# Binding a GIY-YIG nuclease with a helical minibinder

The target was a GIY-YIG nuclease family protein from Eubacteriales, possibly a single domain of it. Its site comprised a helix with hydrophobic and charged side chains, a neighboring strand and nearby loops.

Target sequence: MTERQKQLRDAYKAMKPPMGVYIFECLPTGKAYLGAAQDLRGRMNGTRFKLESGFYPCKSLLADWKQYGSEQFRIEVLETLAYDEKDEARTDYREDLEALRDLIAERYPEHEFLRT

Starting binder, 78 residues: KKKKKKKAAEGVKPGETEEEVYKRLYASFSAVSLANLKIIAQKFLELLKQNRNSGELGYPPDIIQRALIDVYKEKKAQ

The target helix presented A99, L100, L103 and I104, with E95 and D96 at one end and E106 and R107 at the other; the strand contributed L78, E79 and T80. The binder met this surface with helices 3 and 4.

All structures and changes in binding came from a computational model, and none was measured. Each candidate was compared with its parent, the best design up to that point. Residues belong to the binder unless identified as the target's.

## 1. Q65M+I69M

Q65M+I69M underperformed in silico. In helix 4, Q65 had hydrogen-bonded to target E79 and the T80 backbone, whereas methionine only packed. M69 reached target A99 and L103 but left D96, and Y72 lost its hydrogen bond to target D102. The added hydrophobic surface apparently could not replace the polar contacts.

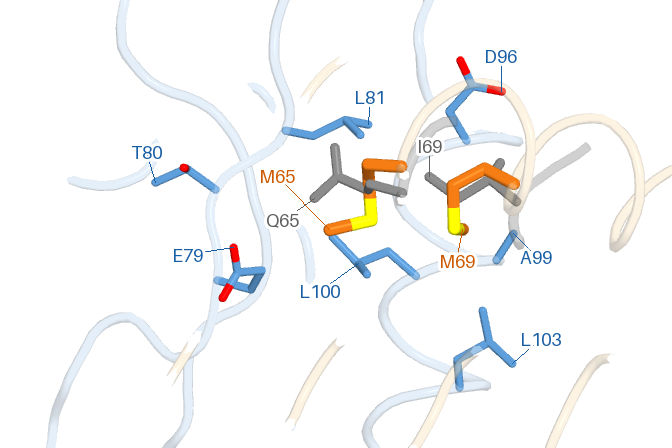
Q65M and I69M near target E79, T80, L100 and L103, with old side chains gray, new ones orange and target residues blue. Here and below, any dashes link polar atoms that lie close in one sampled model; only those that persist from model to model count as bonds in the text.

## 2. A41K+K73R

A41K+K73R was a poorer predicted binder. A41 in helix 3 had rested on target L103, while K73 in helix 4 had formed a salt bridge with target D96. The binder adopted a different pose in which neither replacement made steady contact, even though arginine preserved the charge.

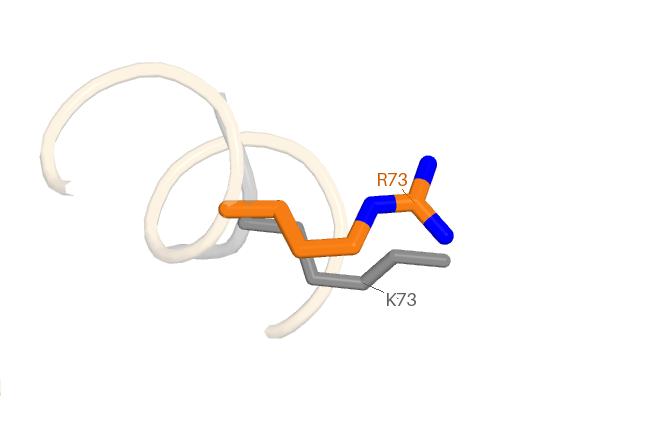
K73R in overlaid binders, with no target residue near enough to draw.

## 3. K49L+K73Y

Predicted binding was greatly reduced by K49L+K73Y, and no reliable pose emerged. K49 in helix 3 had only grazed target L78. The likelier cause was K73Y, which removed a positive charge beside target E95 and D96.

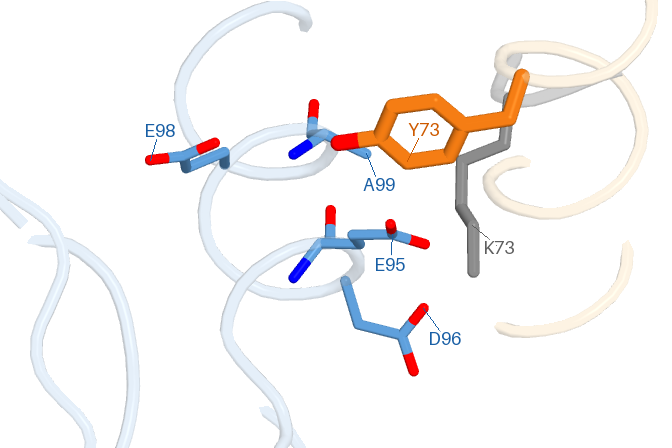
K73Y overlaid on the parent's pose, near target E95, D96, E98 and A99.

## 4. E46Q+K49L

E46Q+K49L left predicted binding essentially unchanged. In helix 3, neutral Q46 gave up the salt bridge to target R107, and L49 brushed target L78 as lysine had. That salt bridge seemed dispensable here, and the tolerance of leucine pointed further to K73Y in candidate 3.

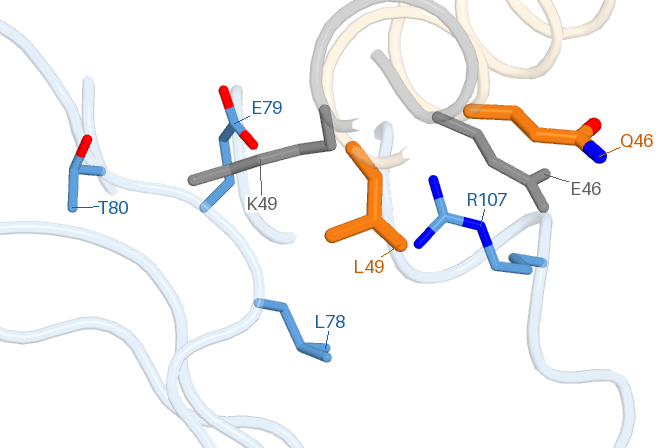
E46Q and K49L near target L78, E79, T80 and R107.

## 5. K38F+K73L

K38F+K73L ranked far worse, and the model could not place the binder with confidence. K38 in helix 3 had paired with target E106, and K73 with target D96. Hydrophobic replacements could form neither salt bridge, plausibly loosening both ends of the interface.

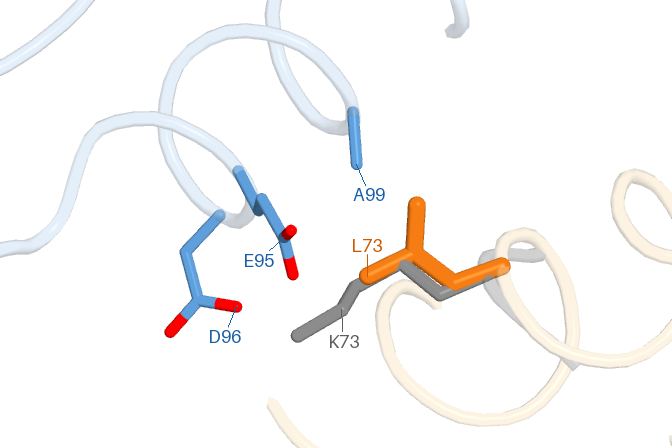
K73L overlaid on the parent's pose, near target E95, D96 and A99.

## 6. E46D+I69V

E46D+I69V outperformed the starting design in silico and became the parent. Both side chains shrank but kept their partners: D46 paired with target R107, and V69 packed against target D96 and L100. Q42 in helix 3 gained hydrogen bonds to target R107. Shorter side chains may have allowed a closer fit, though their contributions could not be separated.

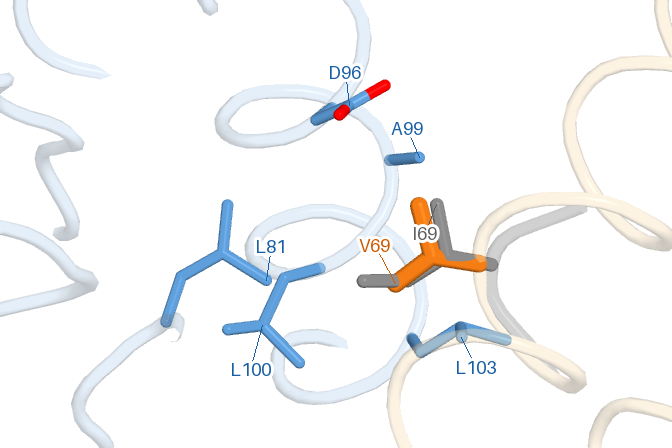
I69V near target L81, D96, A99, L100 and L103.

## 7. Q50E+N51A

Q50E+N51A ranked about level with the parent. Neither helix 3 position held a steady target contact before or after mutation. E18 came near the like-charged target E85, without evident cost.

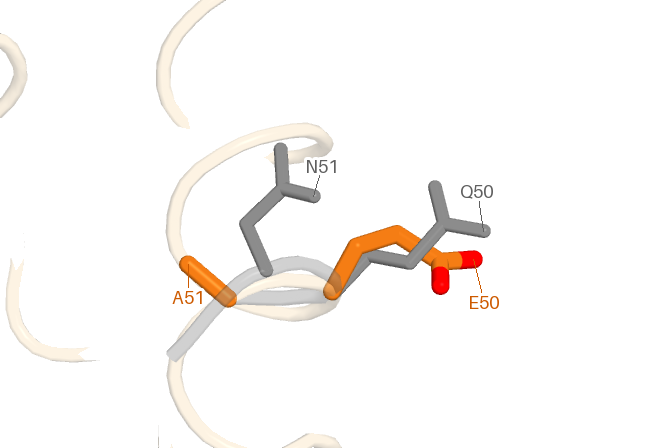
Q50E and N51A, with no target residue near enough to draw.

## 8. Q42S+L45E

Q42S+L45E was predicted to diminish binding sharply. S42 retained a backbone hydrogen bond to target R107 but lost glutamine's other bonds to R107 and target L103. In the same helix, L45 had packed against target E79, I104 and R107; glutamate kept only R107, forming a salt bridge. K38 and R52 lost their salt bridges to target E106 and E79. A charge beside hydrophobic target I104 was probably unfavorable.

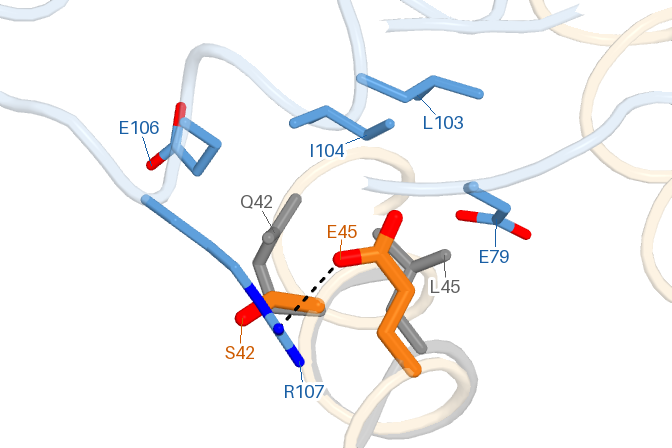
Q42S and L45E near target E79, L103, I104 and R107.

## 9. K38D+V69F

K38D+V69F was a much poorer predicted binder. The pose changed, and neither new residue engaged the target steadily. Aspartate would be expected to repel target E106, the former partner of K38, while phenylalanine may have been too large for valine's place against target D96 and L100.

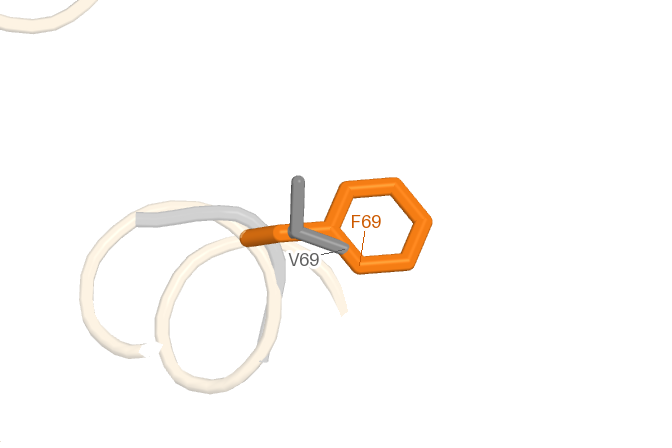
V69F in overlaid binders, with no target residue near enough to draw.

## 10. I63P+Q65K

Predicted binding was improved by I63P+Q65K, which became the parent. K65 kept glutamine's hydrogen bond to the target T80 backbone, added another to T80 and formed a salt bridge with target E79. R66 gained a hydrogen bond to the target A82 backbone. Lysine appeared well matched to this acidic strand, although P63, which like isoleucine made no steady contact, might have helped by shaping helix 4.

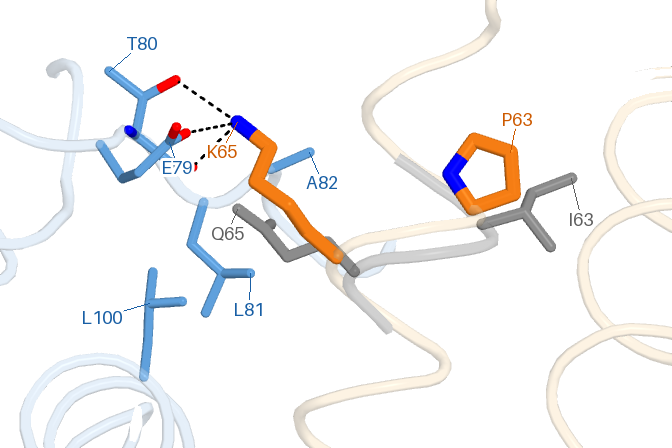
I63P and Q65K near target E79, T80, L81 and A82.

## 11. V71A+Y72A

V71A+Y72A underperformed severely in silico, leaving the pose uncertain. In helix 4, V71 had made no steady target contact, but Y72 had covered target A99 and L103 and hydrogen-bonded to target D102. Losing both ring and hydroxyl was the likeliest explanation.

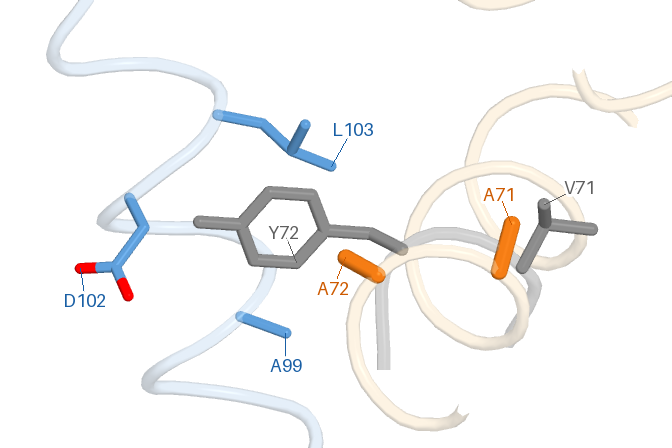
V71A and Y72A near target A99, D102 and L103.

## 12. K1S+A41M

Predicted binding was about the same with K1S+A41M, so the parent was retained. The terminal residue stayed out of the interface, and M41 lay against target L103 as alanine had. Nearby packing increased, while K65 lost a hydrogen bond to target T80. There was apparently room for methionine, but no advantage.

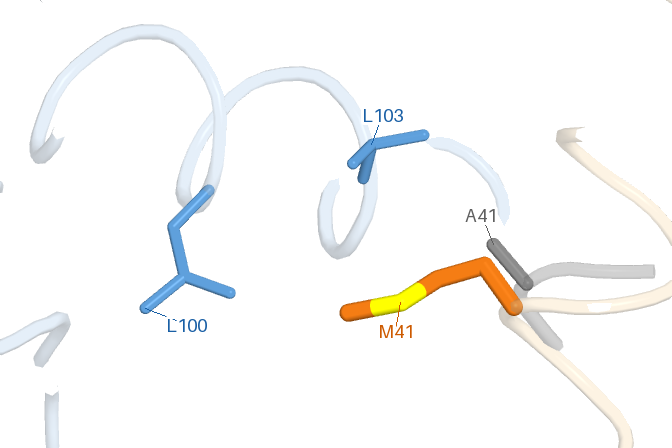
A41M near target L100 and L103.

## 13. K65N+Y72W

K65N+Y72W ranked far below the parent and gave no dependable pose. Short, neutral asparagine could not reproduce lysine's salt bridge to target E79. Tryptophan was bulkier than tyrosine and lacked the hydroxyl suited to target D102. Either change could have been responsible.

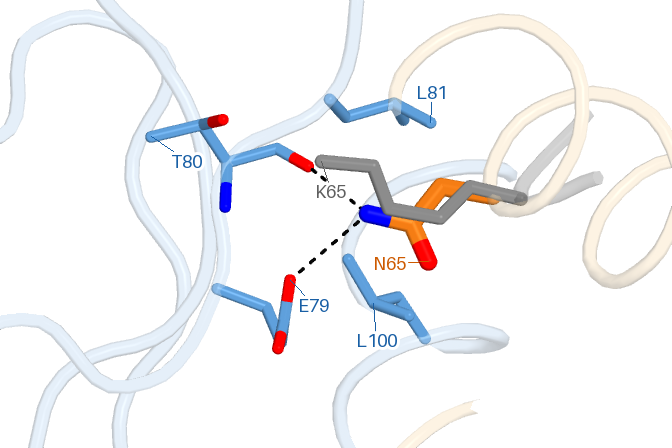
K65N near target E79, T80, L81 and L100.

## 14. Q42F+K65V

Q42F+K65V was predicted to diminish binding. F42 packed against target E106 and R107 but kept only its backbone hydrogen bond. V65 touched target E79 and L100 without lysine's salt bridge or hydrogen bonds. As in candidate 1, packing seemed a poor substitute for polar interactions.

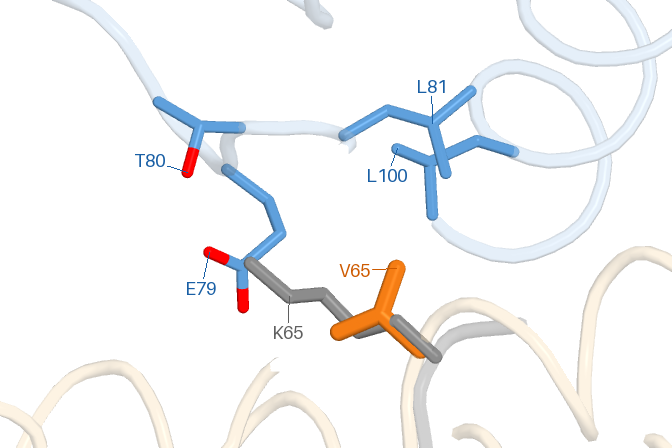
K65V near target E79, T80, L81 and L100.

## 15. D46E+K65Q

D46E+K65Q, which restored two starting residues, ranked worse. E46 preserved the salt bridge to target R107. Q65 hydrogen-bonded to target E79 and the T80 and A82 backbones, but lacked lysine's charge. That loss may have outweighed a salt bridge gained between K76 and target D102.

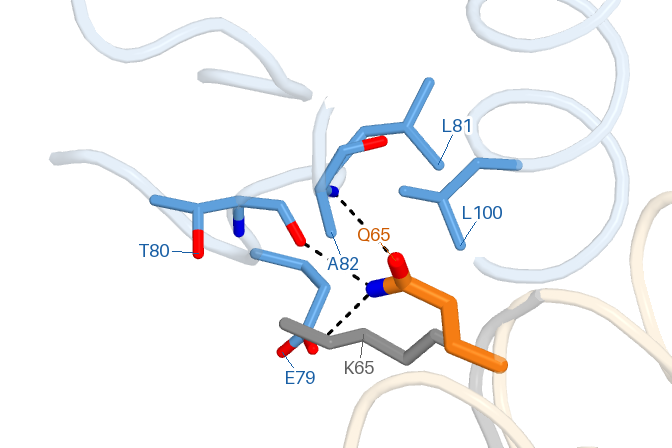
K65Q near target E79, T80, L81 and A82.

## 16. Q42K+D46E

Q42K+D46E performed comparably to the parent in silico and was not adopted. K42 packed against target R107 without glutamine's hydrogen bonds, while E46 paired with and packed against R107. The contacts did not explain why losing those bonds cost so little. The tolerance of D46E here suggested that K65Q accounted for the decline in candidate 15.

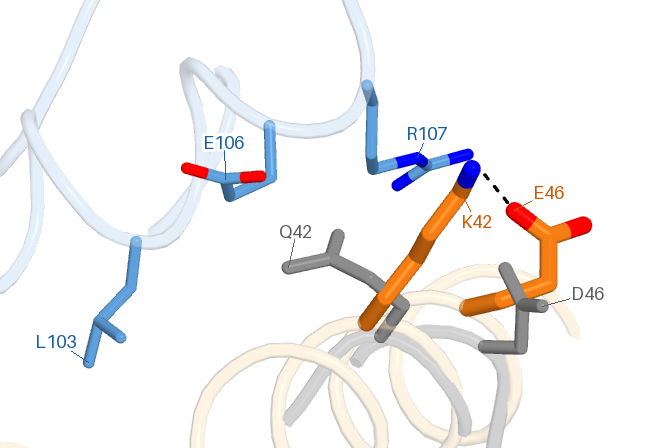
Q42K and D46E near target L103, E106 and R107.

## The resulting design

Candidate 10 was the best design overall, carrying E46D+I63P+Q65K+I69V. It ranked better than the starting binder, and its interface was predicted with confidence.

Final sequence: KKKKKKKAAEGVKPGETEEEVYKRLYASFSAVSLANLKIIAQKFLDLLKQNRNSGELGYPPDPIKRALVDVYKEKKAQ

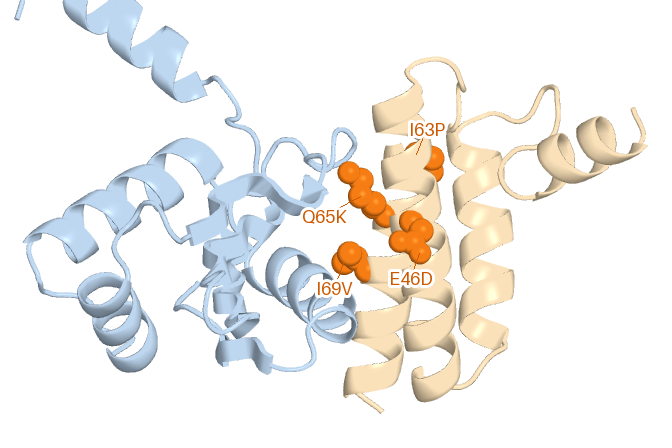
The final complex, with the target pale blue, the binder pale orange and side chains differing from the start as orange spheres.

## What this target favors

The predictions favored a hydrophobic center bordered by complementary charges, although paired mutations left individual contributions uncertain. At the center, they favored L45 against target I104, a compact V69 against target L100, and Y72 covering target A99 and L103 while hydrogen-bonding to target D102. Alanine or methionine served at position 41.

At the border, they favored lysines at 38, 65 and 73, facing target E106, E79 and D96 respectively. Q42 and D46 engaged target R107, but this region was more forgiving, accepting Q46 or the K42 and E46 pair.

The predictions argued against charge at 41 or 45, bulk at 69, a neutral residue at 65, and replacement of K38, Y72 or K73. Every candidate that traded a hydrogen-bonding residue at 65, or a lysine at 38 or 73, for a hydrophobic one was a poorer predicted binder.